Designing a minibinder against a Streptomyces ACT domain-containing protein

Target sequence: MVDGTDSPTRLAGCCTPVPPDEVVGIVIRGGAVTVHRQECPAVARMREIGRAPVAARWRDEDGGGDTAGCRVTLVAESFGRPRLLADLTEAIATADAAIVSATVEPPSEQRVRHTYTLQLPDAAGLPALMRAMREVAGVYDVSRAQHPAATG

Starting binder sequence: GPSYKIEFHPGMNPPFAIRAIAMMETQVLPGAPDKTDEELRRSVEDAKREFRRRIEGLPEEERRAMEELMEQVMKVLIANAEEMRRAKRAQ

Predicted starting complex, target first:
Amino acid sequence: MVDGTDSPTRLAGCCTPVPPDEVVGIVIRGGAVTVHRQECPAVARMREIGRAPVAARWRDEDGGGDTAGCRVTLVAESFGRPRLLADLTEAIATADAAIVSATVEPPSEQRVRHTYTLQLPDAAGLPALMRAMREVAGVYDVSRAQHPAATG
Amino acid sequence: GPSYKIEFHPGMNPPFAIRAIAMMETQVLPGAPDKTDEELRRSVEDAKREFRRRIEGLPEEERRAMEELMEQVMKVLIANAEEMRRAKRAQ
Repeated sequence: MVDGTDSPTRLAGCCTPVPPDEVVGIVIRGGAVTVHRQECPAVARMREIGRAPVAARWRDEDGGGDTAGCRVTLVAESFGRPRLLADLTEAIATADAAIVSATVEPPSEQRVRHTYTLQLPDAAGLPALMRAMREVAGVYDVSRAQHPAATG
Repeated sequence: GPSYKIEFHPGMNPPFAIRAIAMMETQVLPGAPDKTDEELRRSVEDAKREFRRRIEGLPEEERRAMEELMEQVMKVLIANAEEMRRAKRAQ
């Protein structure tokens, strides 16, 4: 998981890093290290208070070897339209991802936000999946969620 | 704000579920800003009836999963349609 330390490591729940994200470690109470994406707001806050993150990287078997599937949470923002939900779910399925659930917020000013919890066979497929979702008509942003969805 | 969850059970056939979602979307959302309450209610009831017809021949476990999907998706579609109607009235 993380090189550069002997301490126990865990993946952060706030930014859900997956290979090959650029990652850093934040040392927590007790000496354990929580692995975050480099761009995670928690990392920025640690730097603001003068605490440097520790170096972290993925092990070879994490990023290039036999992997169990990974779970990701993606946020799609779109103009609302008929067939939007069907078209997004089709794009996700065509990109070889299984949809576990979707959370939909009511439209505001003709814009909708969908949060998808997805199962991928391999984290290497994540860029292609996000690209496919961005190509759905009306969708103007697809991003990784920074926090796990509430209750789900 | 409120949010609506849609769960995709492993027993569903994804292409079939996607086509059923498309059917519901295309019956409820087109013209929603101009629909009366009665027209919207009728669109919803018609979409539910058609959905149930499509799943009638499925095995019981799959049919139950698909009915749950229908109810969850319909909540989303009704909320979208009502927001479209509300936004038009505020103009």

The site on this ACT domain-containing protein comprises a loop at Arg81 to Arg83, a helix starting at Leu84, a strand from Ile99 to Val104, and a loop containing Pro106 and Pro107. The 91-residue binder pairs its first strand with the target strand, lays its first helix against the target helix, and reaches Pro107 with its third helix.

All structures and binding effects described here are computed, not measured. Each variant mutates the binder and is compared with the reference, the best design so far.

With Ile6Trp, the binder is predicted to bind far worse. This strand position keeps its backbone hydrogen bond to target Ala102, and the indole adds packing against Leu85, Ala102 and Val104. The added contacts do not explain the loss, though so large a ring may strain the fit.

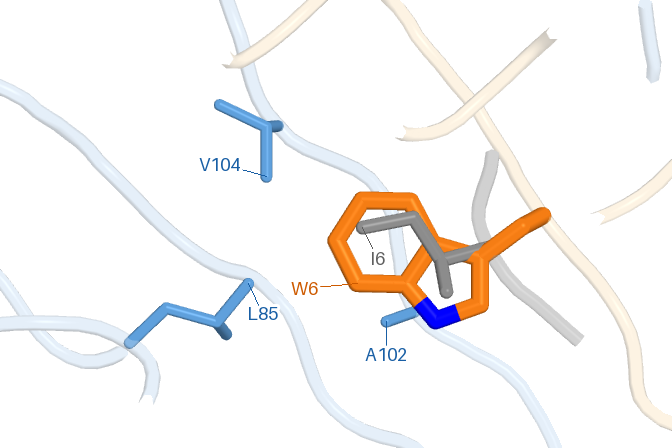
Ile6Trp, with the old side chain in gray, the new one in orange, and target Leu85, Ala102 and Val104 in blue. Only one of the repeated predictions is pictured each time, with dashes for its possible hydrogen bonds; the text counts only contacts that most of the models share.

Tyr4Glu leaves predicted affinity about the same. This strand residue loses its contact with target Pro106 but keeps its backbone hydrogen bond to Val104, suggesting that the aromatic ring is dispensable.

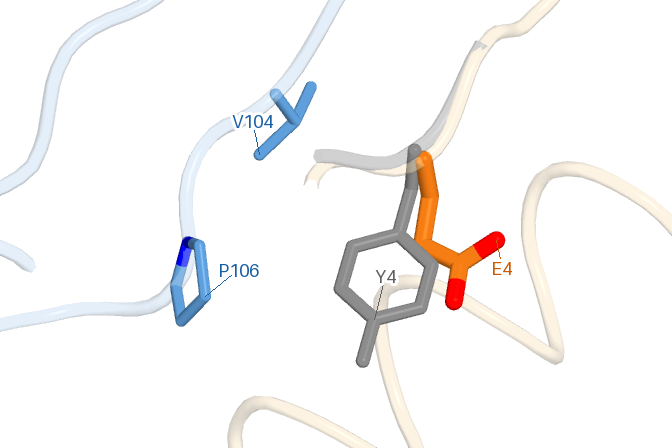
Tyr4Glu beside target Val104 and Pro106.

Glu25Arg, in the first helix, scores far below the reference. Glu25 hydrogen-bonds to the target backbone from Arg83 through Ala86, where a helix begins. Such a turn exposes NH groups and a partial positive charge, which suit a carboxylate. Arginine cannot accept those bonds, probably the reason this variant has no reliable placement.

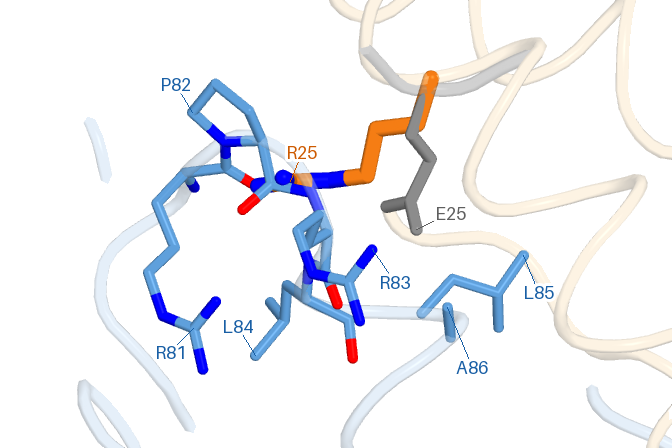
Glu25Arg laid onto the reference pose, with target Arg81 to Ala86.

Predicted affinity falls with Glu83Leu, in the third helix. Leucine retains glutamate's contact with target Pro107 and adds Pro106. The extra packing does not account for the decline; a polar side chain may simply suit this spot better.

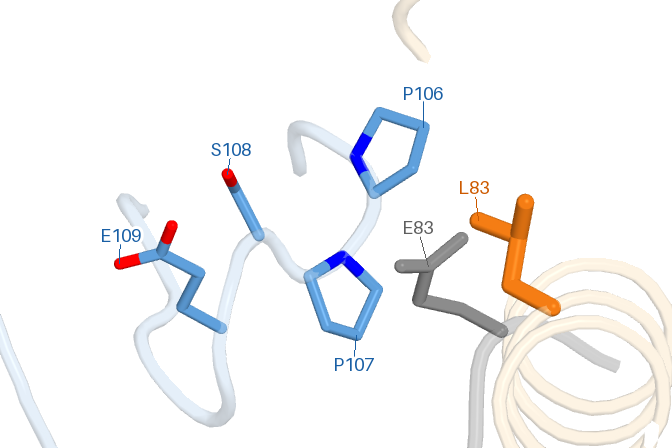
Glu83Leu near target Pro106 to Glu109.

Pro2Leu makes the modelled interface deteriorate sharply. Proline in the binder's opening loop rests on target Pro106, whereas leucine only grazes it and Val104. The binder shifts, and despite some new contacts, its Ile21 loses target Leu85 and Ala86. Proline's rigidity may help set the docking position.

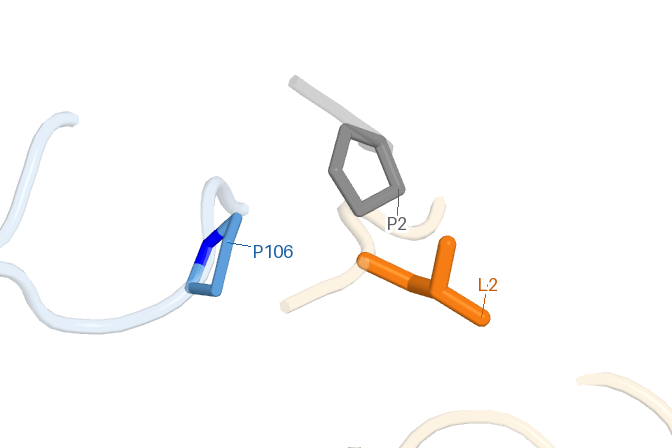
Pro2Leu beside target Pro106.

Ile18Phe is predicted to bind much worse. From the first helix, isoleucine touches target Ala86, Thr89 and Glu90, while phenylalanine meets Leu85 and Thr89. Packing of binder Phe8 on target Val100 and binder Thr26 on target Arg83 also disappears, so the ring seems to disturb the wider fit.

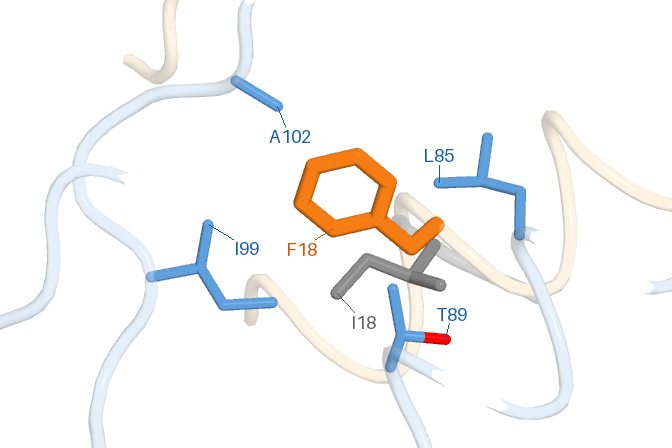
Ile18Phe, with the old binder laid onto the new pose, near target Leu85, Thr89, Ile99 and Ala102.

Phe8Tyr + Glu25Met scores far below the reference. No dependable bound arrangement emerges. Methionine cannot reproduce glutamate's hydrogen bonds to the start of the target helix, a plausible cause, but this variant alone cannot separate that from the strand mutation.

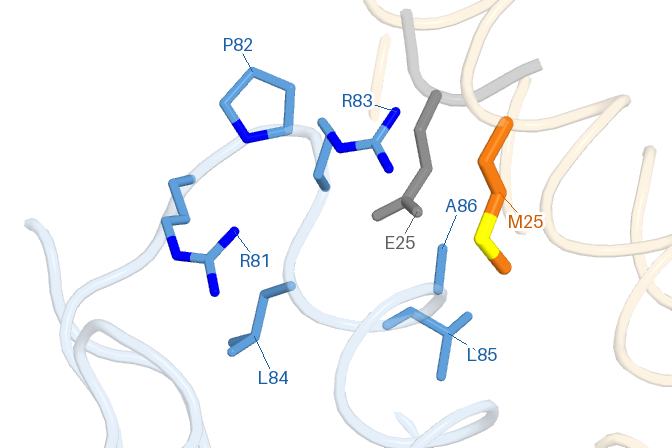
Glu25Met with target Arg81 to Ala86.

With Ile6Val, predicted affinity falls steeply. Valine should still allow the backbone bond to target Ala102, yet the binder's placement becomes uncertain. Since both a smaller and a much larger residue fare poorly, position 6 appears to need a closely matched size.

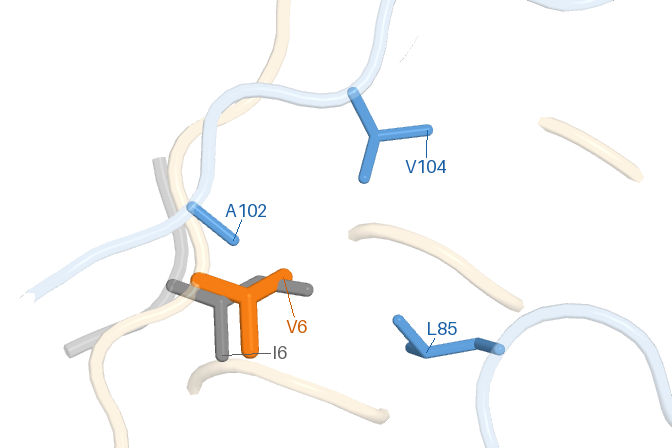
Ile6Val near target Leu85, Ala102 and Val104.

Phe8Tyr alone scores level with the reference. Tyrosine preserves the packing on target Ile99 and Val100 and the backbone bond to Val100. It adds a contact with Ser101 and a hydrogen bond to Thr89, without evident benefit. This tolerance points to Glu25Met as the damaging half of the earlier pair.

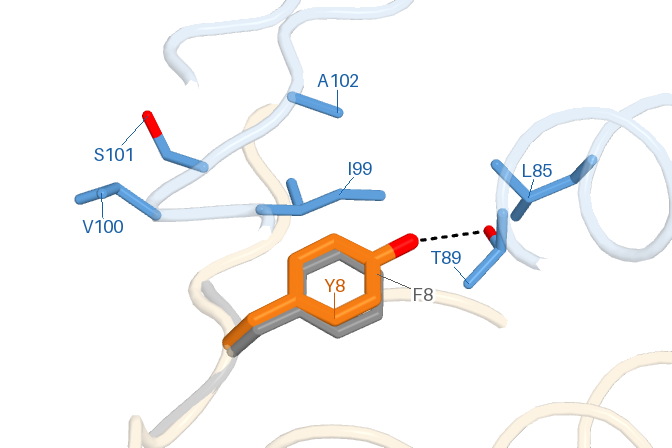
Phe8Tyr among target Thr89, Ile99, Val100 and Ser101.

With Tyr4Val, the modelled interface improves, and this variant becomes the reference. Valine gives up target Pro106 but keeps the backbone bond to Val104. Elsewhere, binder Lys5 and Ala79 now touch target Ser101 and Pro107 respectively, and binder Glu83 hydrogen-bonds to the backbone of target Glu109. Glutamate also removes the ring without helping, so the gain may reflect valine's beta-branched shape and preference for strands.

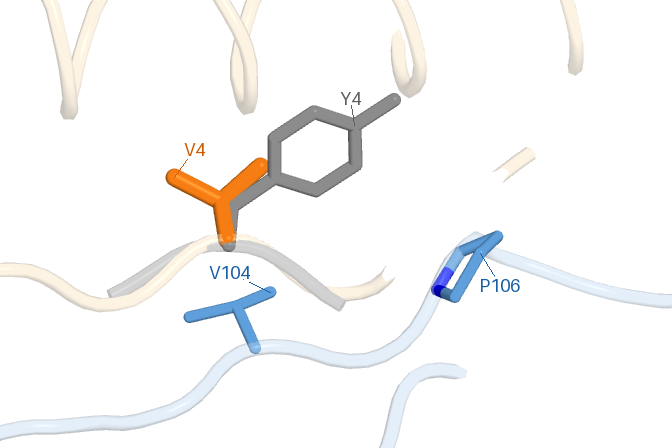
Tyr4Val beside target Val104 and Pro106.

Gly1Ala makes little difference to predicted binding. At the binder's N-terminus, alanine settles against target Pro106, which glycine only skims, while binder Ala79 loses target Pro107. These small changes may cancel, and glycine stays.

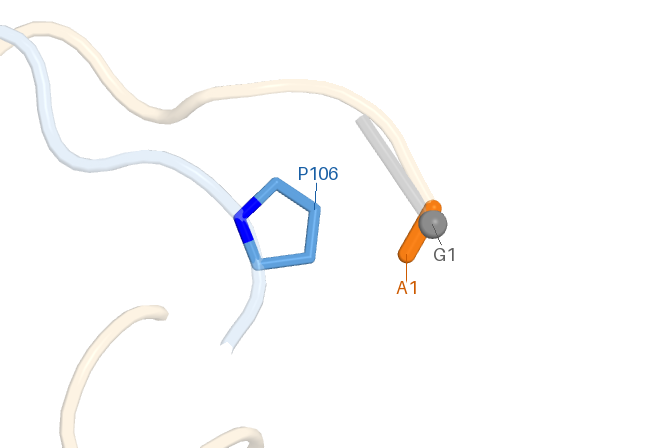
Gly1Ala next to target Pro106.

The modelled interface deteriorates greatly with Ile21Met. Isoleucine in the first helix lies against target Leu85 and Ala86, but the methionine variant finds no well-defined position. Both residues are hydrophobic, so the compact, branched shape probably matters.

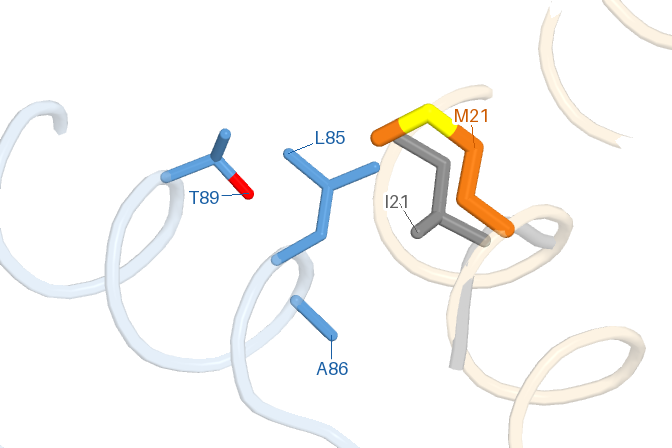
Ile21Met facing target Leu85, Ala86 and Thr89.

Thr26Asp + Leu69Phe scores above the reference, and both mutations are carried forward. In the first helix, aspartate keeps threonine's contact with target Arg83 and adds a salt bridge to it. Binder Ile21 gains target Thr89 and binder Ala22 gains Arg83, while binder Val73 loses Leu85. Position 69, in the third helix, has no lasting target contact either way. The charge pair is the likelier explanation, but Phe69 could act through the binder's fold, and neither mutation is tested alone.

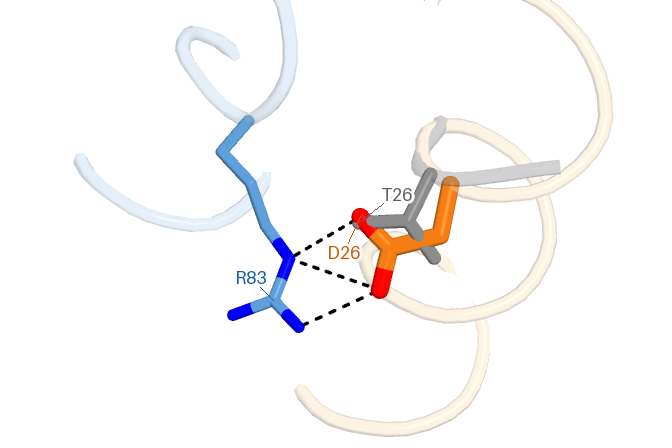
Thr26Asp beside target Arg83.

Lys5Arg + Asn80His leaves predicted affinity essentially unchanged. On the strand, arginine keeps lysine's contact with target Ser101 and adds a hydrogen bond. In the third helix, histidine meets target Gly80 and Arg81, whereas asparagine only brushes Pro107 and Val112. Neither mutation is kept.

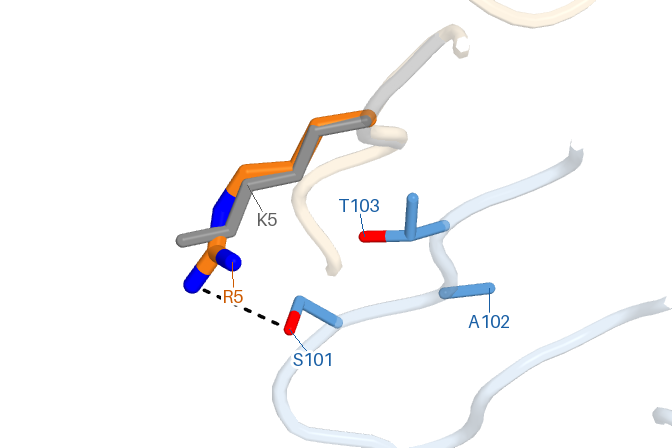
Lys5Arg near target Ser101, Ala102 and Thr103.

Val4Trp + Ile21Tyr is predicted to bind far worse. Large aromatics replace branched residues facing the target's strand and helix, and no trustworthy complex results. The Ile21Met result casts suspicion on position 21, although tryptophan may contribute.

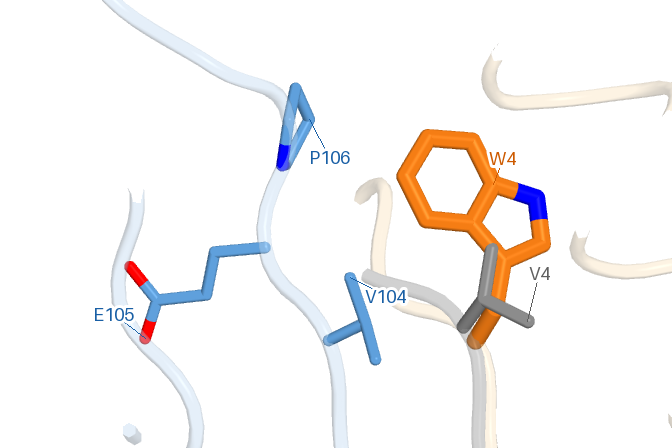
Val4Trp with target Val104, Glu105 and Pro106.

Asn80His by itself scores about the same as the reference and is not adopted. Histidine again reaches target Gly80 and Arg81, with no apparent reward. Comparison with the double mutant suggests that Lys5Arg is roughly neutral too.

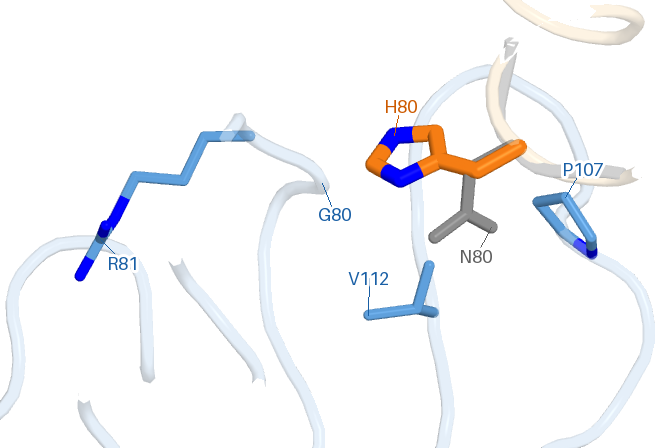
Asn80His among target Gly80, Arg81, Pro107 and Val112.

Predicted affinity falls sharply with Ile18Leu + Glu25Gln. The binding geometry is left unresolved. Leucine moves the branch point of a side chain that touches target Thr89 and Glu90, while glutamine removes the negative charge at the start of the target helix. Losing that charge fits every result at position 25, but position 18 is also sensitive, so the cause may be shared.

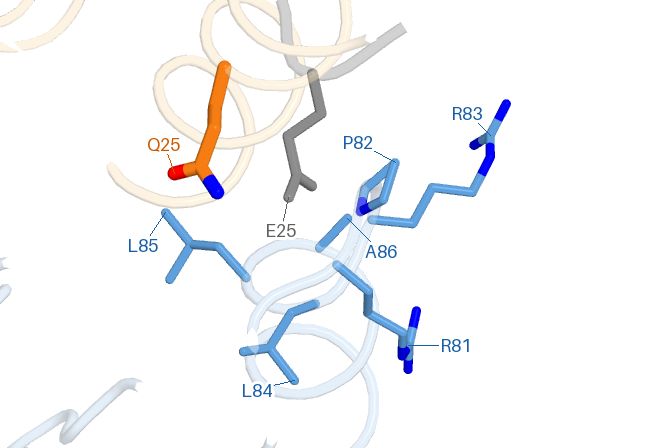
Glu25Gln facing target Arg81 to Ala86.

The best design overall carries Tyr4Val + Thr26Asp + Leu69Phe. It is predicted to bind far better than the starting binder, and its interface is modelled with confidence.

Final binder sequence: GPSVKIEFHPGMNPPFAIRAIAMMEDQVLPGAPDKTDEELRRSVEDAKREFRRRIEGLPEEERRAMEEFMEQVMKVLIANAEEMRRAKRAQ

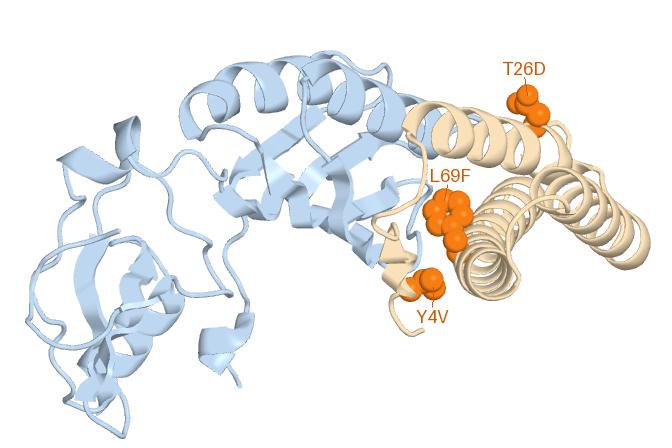
The final complex, with the target in pale blue, the binder in pale orange, and the side chains that differ from the start as orange spheres.

The predictions favor a binder that engages the target's strand and helix together. Binder positions 4, 6 and 8 pair through their backbones with target Val104, Ala102 and Val100. Of the residues tried, valine is preferred at 4 and isoleucine at 6, while 8 accepts phenylalanine or tyrosine. In the first helix, they favor isoleucines at 18 and 21, glutamate at 25 to cap the target helix, and probably aspartate at 26 to pair with target Arg83, a change seen only alongside Phe69. At the margins, the binder's Pro2 and Glu83 are both preferred to leucine.

The changes to avoid, by these predictions, are removing the carboxylate at 25 and reshaping the isoleucines at 6, 18 and 21, whether with bulky aromatics or, at 6 and 21, with seemingly mild replacements. Extra contacts at binder positions 1, 5 and 80 bring no clear gain in computed affinity.